User: Which surface of the target, a TIGR04076 family protein, does this minibinder cover?
Target: MMDVLEIRVHEIRGKCPVHREGDRITVDDHEIDLERTDALCTHALSTILHYTTILERNWCPVELGLTVDGDEEHAYMQCVDPGEPYTDGGTVIFQVRGLR
Starting binder: QNFDRVVEFEIRGFRVKVEKPKLSPKSDEFLQELANVARNLIDQHIRDGLADLLPPVIRFVKKGGEVIAQIIIEKLN

Backbone model:
């Protein structure tokens, strides 16, 4: 069905050595397009790919519980790092949208 | 393109192969990181009952479609 998905760093809580706010990751049918990807944290990648494989086939952020206020245009997810006090790092919040 | 298979393992009824082309600059450590990605991805899909949605190949591509690394996920019989 779809589609190029853009995963953008929406918010960083604490520290992230890999990502900066506004960085993108581009996924096109199970291909990570490195030309349109600013940085890629491999620790977050499994979560990103898990949800993008679902969203590419059936875009349904509200049904998956990955959005707020009925926003069908964006899905949100986080990296696996819980941040302080449990690690010295931080938590990255990603926003996903479709590019047609 | 010719690929070297650097990491191969089996998990939950799948064989995983993480490969790069012979001339790829990616390190062995990067391929080990991708192996962990595949392990976690498979675990998450299976936990959610979505094993049939696992992609058979995930590619990391540069300009012109050059594959820098890939993950192959094969369902075992």
């Amino acid at each position: 069905m779809m589609d190029v998905l853009e995963i953008r760093v929406h918010e960083i809580r604490g520290k992230c050595p890999v990502h900066r706010e506004g960085d993108r990751i581009t996924v096109d049918d199970h291909e990570i397009d490195l030309e349109r990807t600013d940085a890629l944290c491999t620790h977050a990648l499994s979560t990103i790919l898990h949800y993008t494989t679902i969203l590419e086939r059936n875009w349904c952020p509200v049904e998956l519980g990955l959005t707020v206020d009925g926003d069908e245009e964006h899905a949100y997810m986080q990296c696996v790092d819980p941040g302080e006090p449990y690690t010295d790092g931080g938590t990255v919040i990603f926003q996903v949208r479709g590019l047609r | 393109q010719n690929f070297d298979r650097v990491v191969e393992f089996e998990i939950r009824g799948f064989r995983v192969k993480v490969e790069k082309p012979k001339l790829s600059p990616k390190s062995d450590e990067f391929l080990q990181e991708l192996a962990n990605v595949a392990r976690n991805l498979i675990d998450q899909h299976i936990r959610d009952g979505l094993a049939d949605l696992l992609p058979p190949v995930i590619r990391f591509v540069k300009k012109g479609g050059e594959v820098i690394a890939q993950i192959i996920i094969e369902k075992l019989n």

Reply: It covers a helical stretch of the target from Thr42 to Arg57, and a neighboring strand with its flanking loops, from His30 to Glu35. The binder lays its first helix and the following loop over the helical part, while its third strand pairs with the target's strand through backbone hydrogen bonds. All structures and binding effects here are computed, and would take experiments to confirm. Each trial is compared with the reference, the best design so far.

User: What does P55I do in the binder's loop?

Reply: Predicted binding is essentially unchanged. Isoleucine rests against the target's His30 and Thr53 just as proline does, which suggests that the proline ring is not essential. The starting design remains the reference.

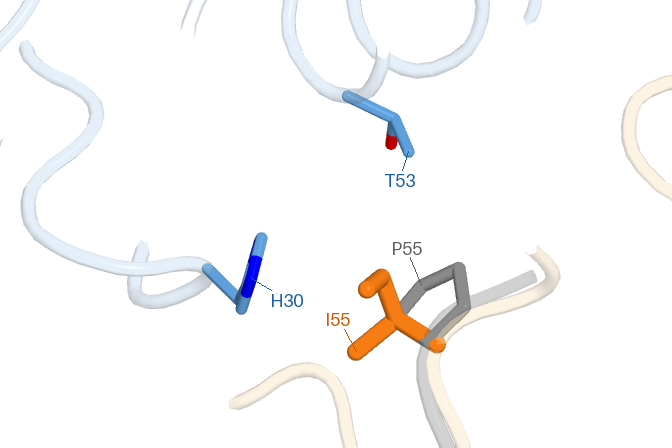
P55I beside target His30 and Thr53, with the old side chain gray, the new one orange and target residues blue. In every panel, a dashed line is a polar contact in that particular model; a bond that most other predictions lack is treated as absent in the text.

User: And L50F, in the same loop?

Reply: It is predicted to improve binding and becomes the reference. Both side chains lie against target Ile54, but the broad ring may cover that nonpolar residue better. Binder Leu53 now reaches Ile54 too, while binder Val37 loses touch with target Thr42.

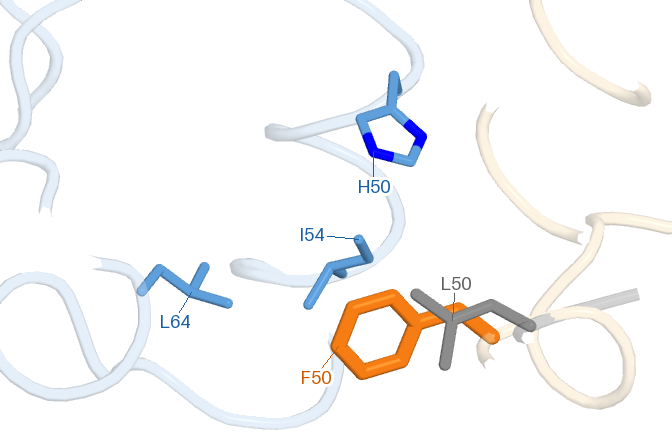
L50F with target His50, Ile54 and Leu64.

User: What about V37I+F60M, in the first helix and third strand?

Reply: The pair ranks far lower. Ile37 keeps valine's contacts with target Leu45 and Ser46 and adds Thr42. Phe60 nestles among target Ile32, Leu40 and Leu45, whereas Met60 touches only Ile32 and Leu34. Leaving that hydrophobic cluster is a plausible cost, though the two changes cannot be separated.

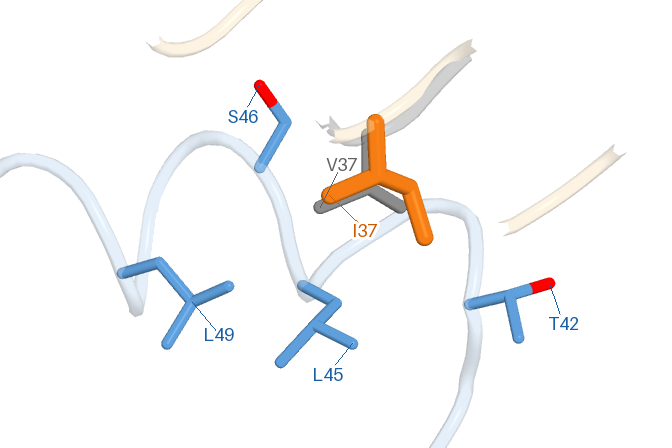
V37I with target Thr42, Leu45, Ser46 and Leu49.

User: How does F60K fare alone?

Reply: It is expected to reduce affinity sharply, and no reliable bound arrangement emerges. Lysine probably fails to replace the ring among target Ile32, Leu40 and Leu45, where burying a charge would be costly.

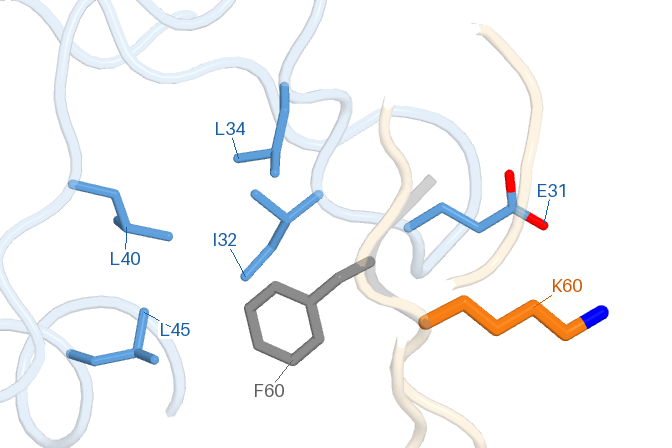
F60K with target Ile32, Leu34, Leu40 and Leu45.

User: What happens with V37A+K62R?

Reply: The predicted effect is negative. Ala37 still meets target Leu45 and Ser46, but offers less nonpolar surface than valine. In the third strand, Lys62 only grazes target Leu34, and arginine finds no lasting partner. Either change could contribute.

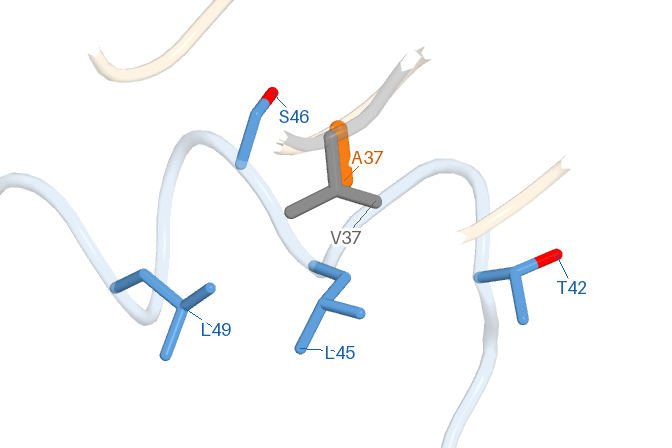
V37A with target Thr42, Leu45, Ser46 and Leu49.

User: And F50H, which swaps one ring for another?

Reply: It is predicted to bind worse. The binder's new histidine still touches target Ile54, but its smaller, more polar ring is presumably a poorer match for a hydrocarbon side chain. Phe50 stays.

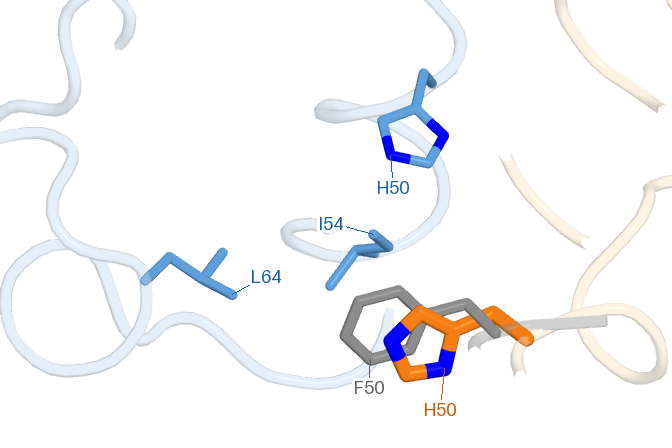
F50H with target His50, Ile54 and Leu64.

User: What does N40H+V61R do?

Reply: It ranks about level, so the reference stands. Helix position 40 only brushes target Ser46, as asparagine or histidine. Arg61 turns valine's contact with target Glu31 into a salt bridge and keeps the backbone bonds to Ile32 and Leu34, while binder Arg59 also comes against Glu31. The cost of stripping water from the charges may offset their attraction.

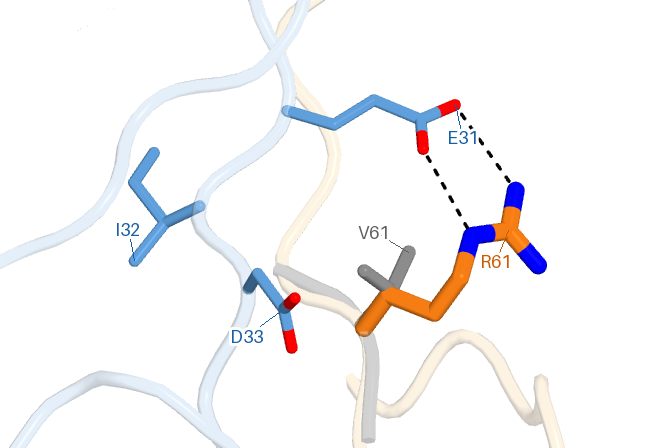
V61R with target Glu31, Ile32 and Asp33.

User: How about F30Y+F50Y, adding hydroxyls in the first helix and the loop?

Reply: This is expected to enhance affinity, and both changes carry forward. Tyr30 lies against target Thr42 and Tyr50 against Ile54, as the phenylalanines do. Binder Val37 regains Thr42, and binder Pro56 meets target His30. Neither hydroxyl shows a hydrogen bond to the target, so the gain may come from subtly better seating, with neither tyrosine individually credited.

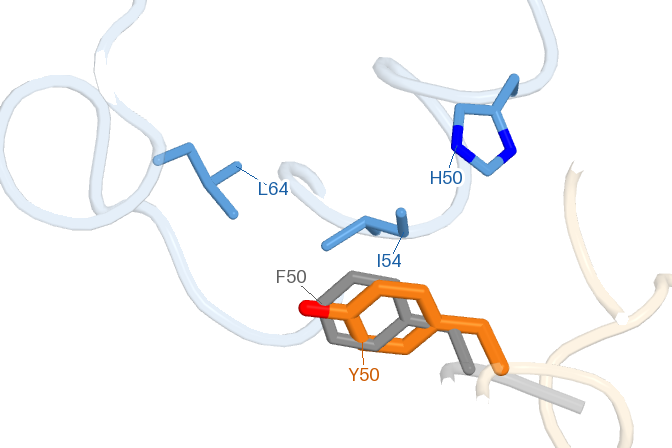
F50Y with target His50, Ile54 and Leu64.

User: What comes of V37Q+P55Q?

Reply: It is predicted to impair binding severely, and the binder shifts on the target. Gln37 gives up target Leu45 and Ser46, keeps Thr42 and hydrogen bonds to His43. Gln55 loses Thr53 and scarcely reaches His30. The bond from binder His45 to target Thr53 goes too, as does Pro56's contact. Polar amides seem poor substitutes for the nonpolar packing at one or both sites.

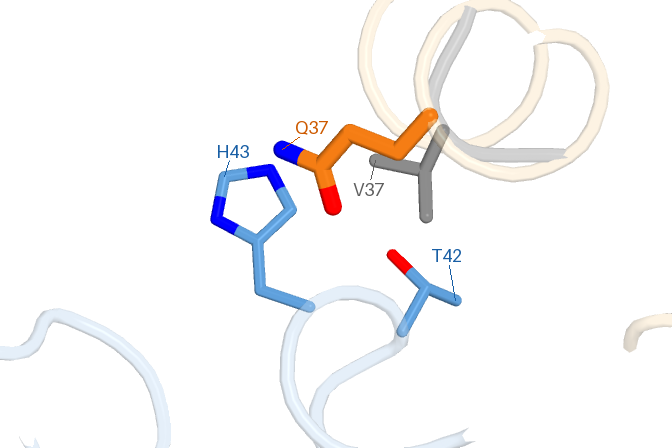
V37Q with target Thr42 and His43, the old binder laid onto the new pose.

User: And V37F+V61F?

Reply: That ranks far lower, with no dependable pose from which to read contacts. A ring at 37 may crowd target Thr42, Leu45 and Ser46, while one at 61 could disturb the strand pairing beside target Glu31.

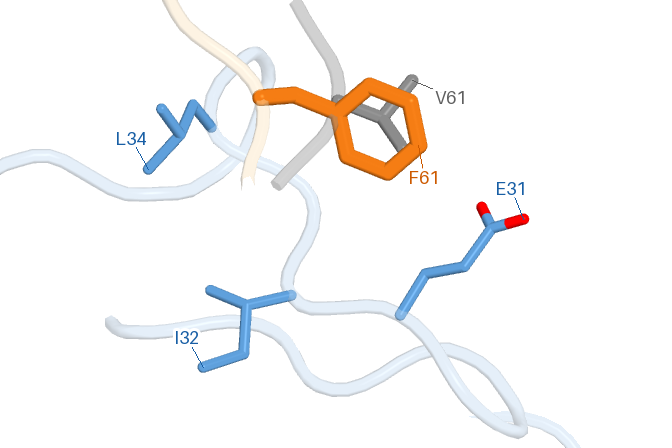
V61F with target Glu31, Ile32 and Leu34.

User: What is the effect of Y50M+K62G?

Reply: Binding is predicted to be worse. Met50 keeps target Ile54 and adds target His50, while Gly62 merely skims Leu34 and Glu35. However, binder Leu53 leaves Ile54, and binder His45 and Pro55 both let go of target Thr53. The ring may help organize the loop, and glycine may loosen the strand.

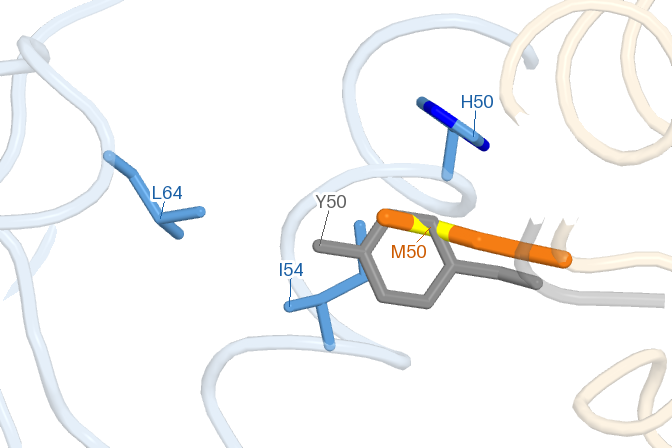
Y50M with target His50, Ile54 and Leu64.

User: How does L53F+V61R compare?

Reply: The predicted effect is strongly negative. In the loop, Leu53 touches target Ile54 and Arg57, but phenylalanine keeps only Arg57. Arg61 again forms its salt bridge to target Glu31, yet the binder's Val37, His45 and Pro56 lose their links to Thr42, Thr53 and His30, respectively. Since V61R appeared earlier in a neutral pair, the bulkier Phe53 is the likelier cause.

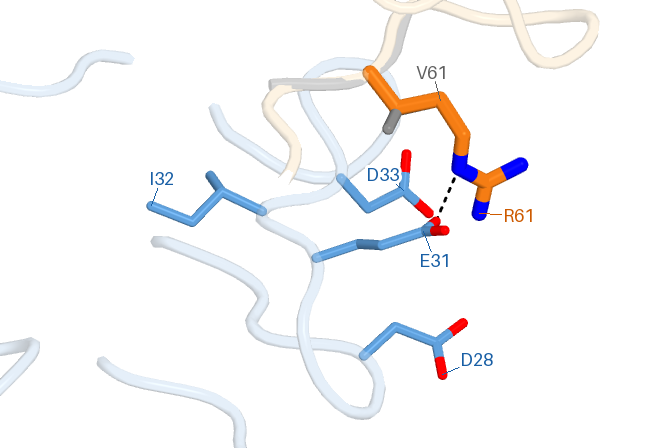
V61R with target Asp28, Glu31, Ile32 and Asp33.

User: And Q44L+V61R?

Reply: Expected affinity is about the same, and neither change is kept. In the first helix, Leu44 retains glutamine's contact with target His50 and adds Ser46, while Arg61 pairs with target Glu31. Binder Leu53 and Pro56 slip off target Ile54 and His30, so gains and losses may cancel.

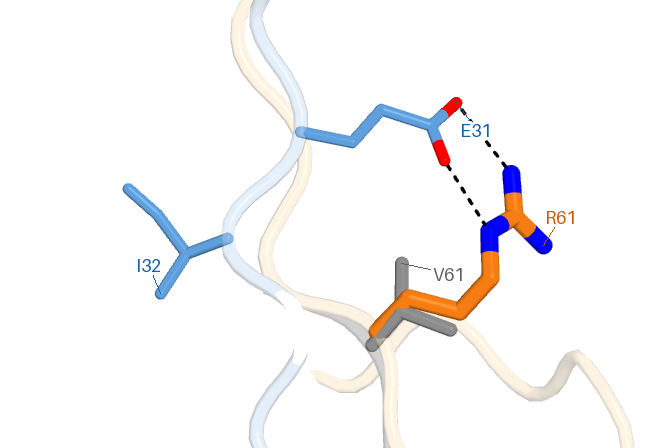
V61R with target Glu31 and Ile32.

User: What about V37S+H45N, both in the first helix?

Reply: The design is predicted to bind much worse. Ser37 hydrogen bonds to the backbone of target Thr42 and still touches Leu45, but loses Ser46. Binder His45 bridges target His50 and Thr53, whereas asparagine keeps only the bond to His50. Binder Ile58 also leaves target Leu49, and Pro56 leaves His30. The new hydrogen bond apparently cannot repay these losses.

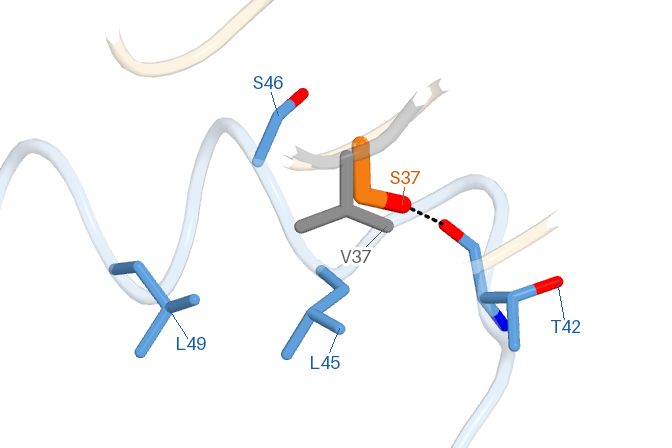
V37S with target Thr42, Leu45, Ser46 and Leu49.

User: How does V37L+F60Y do?

Reply: It ranks far lower, and the binder has no trustworthy placement. Both original side chains touch target Leu45. The longer leucine may not fit there, or tyrosine's hydroxyl may be stranded among target Ile32, Leu40 and Leu45.

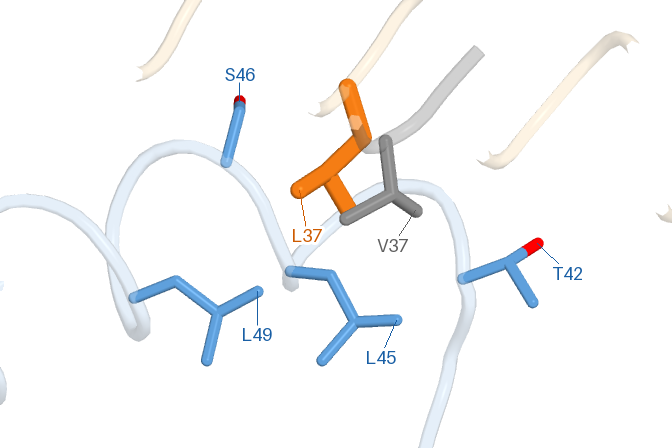
V37L with target Thr42, Leu45, Ser46 and Leu49.

User: What does Q44L+K62Q give?

Reply: The predicted effect is positive, making this the reference. Leu44 again spans target Ser46 and His50, while Gln62, like lysine, hardly touches Leu34. Binder Val37 trades packing against Ser46 for a hydrogen bond through its backbone, and Pro56 leaves target His30. Leucine's nonpolar surface and taste for helices may help, but Q44L was neutral alongside V61R, so the credit belongs to the pair.

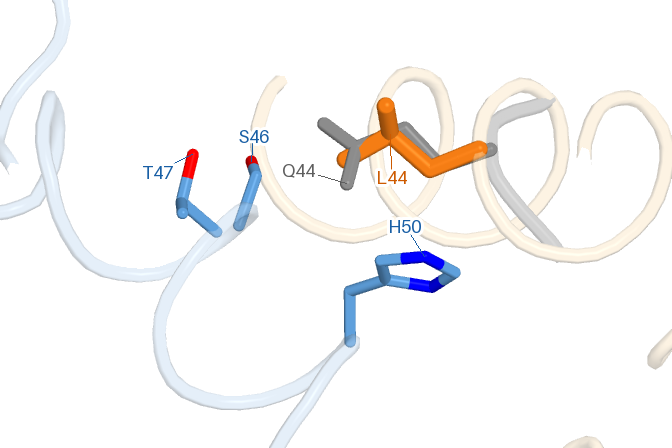
Q44L with target Ser46, Thr47 and His50.

User: And F60K on this reference?

Reply: Once more it is predicted to impair binding severely, with no credible pose. The changes accumulated elsewhere apparently cannot compensate for a charge replacing the ring among target Ile32, Leu40 and Leu45.

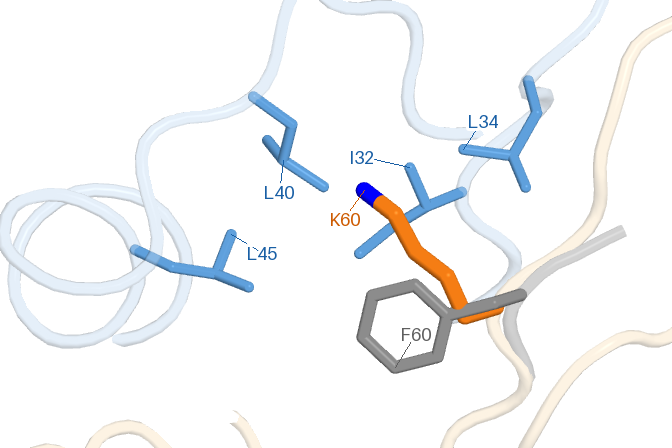
F60K with target Ile32, Leu34, Leu40 and Leu45, the variant laid onto the earlier design's pose.

User: What happens with D48N+P55Y?

Reply: Expected affinity drops steeply. Asn48, in the first helix, keeps aspartate's hydrogen bond and packing with target His50, and Tyr55 keeps proline's partners, His30 and Thr53. Binder His45 now touches Thr53 without hydrogen bonding to it. The lost charge or added bulk could matter, but the contacts hardly explain so large a drop.

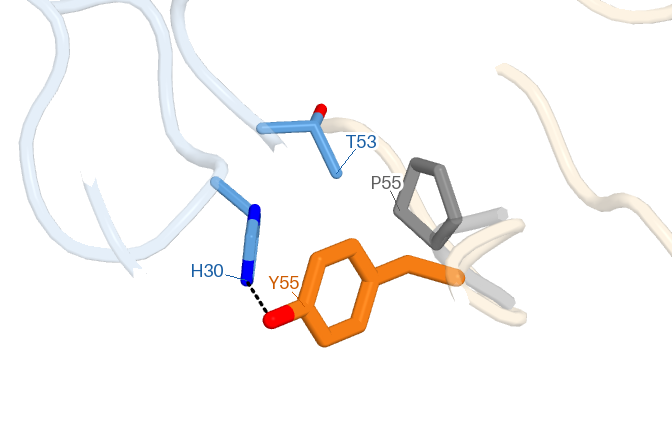
P55Y with target His30 and Thr53.

User: And L44F+K63E?

Reply: This ranks lower, so the reference holds. Phe44 touches target Ser46 and His50, as leucine does. In the loop after the third strand, Glu63 replaces lysine beside target Glu35, bringing like charges together, which is probably unfavorable. Binder Asn40 gains a hydrogen bond to Ser46, but Val37 loses its own, along with its contact with Thr42.

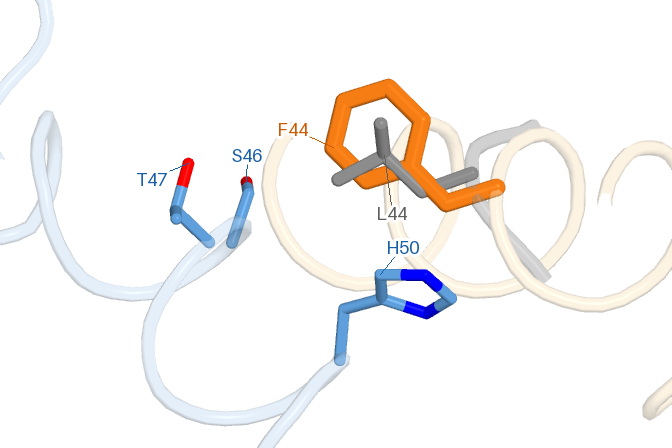
L44F with target Ser46, Thr47 and His50.

User: Which design is best overall?

Reply: The one carrying F30Y+Q44L+L50Y+K62Q, which ranks far higher than the start and has a confidently predicted interface.
Final binder: QNFDRVVEFEIRGFRVKVEKPKLSPKSDEYLQELANVARNLIDLHIRDGYADLLPPVIRFVQKGGEVIAQIIIEKLN

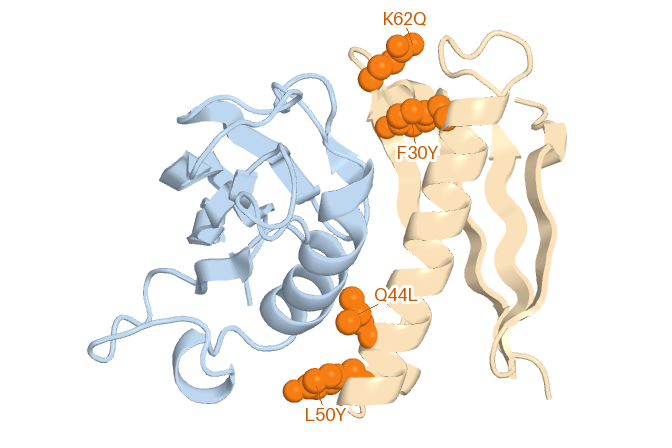
The final complex, with the target pale blue, the binder pale orange and side chains that differ from the start as orange spheres.

User: What does this target want from a binder?

Reply: The predictions favor a hydrophobic center beside paired strands. Binder Phe60 has the clearest support, filling the space among target Ile32, Leu40 and Leu45, while the backbones of residues 59 and 61 bond to the target's strand. Compact, nonpolar Val37 suits target Thr42 and Leu45. Every replacement there ranks lower, though always with a second change. Binder Leu41 and Ile58 cover target Leu49, but are untested.

Around target His50, the favored design uses Leu44 for packing and His45 and Asp48 for hydrogen bonds, with His45 also reaching Thr53. Target Ile54 appears to prefer a large aromatic ring at binder position 50, supported by Leu53. Position 55 accepts proline or isoleucine. Tyr30, against target Thr42, and Gln62, at the rim, belong to favorable pairs.

The predictions argue against lysine at 60 and histidine at 50. Less certainly, since the evidence comes from pairs, they disfavor other replacements at 60, resizing Val37 or making it polar, bulky rings at 53 or 55, and a negative charge beside target Glu35. A salt bridge to target Glu31 brings no evident predicted gain.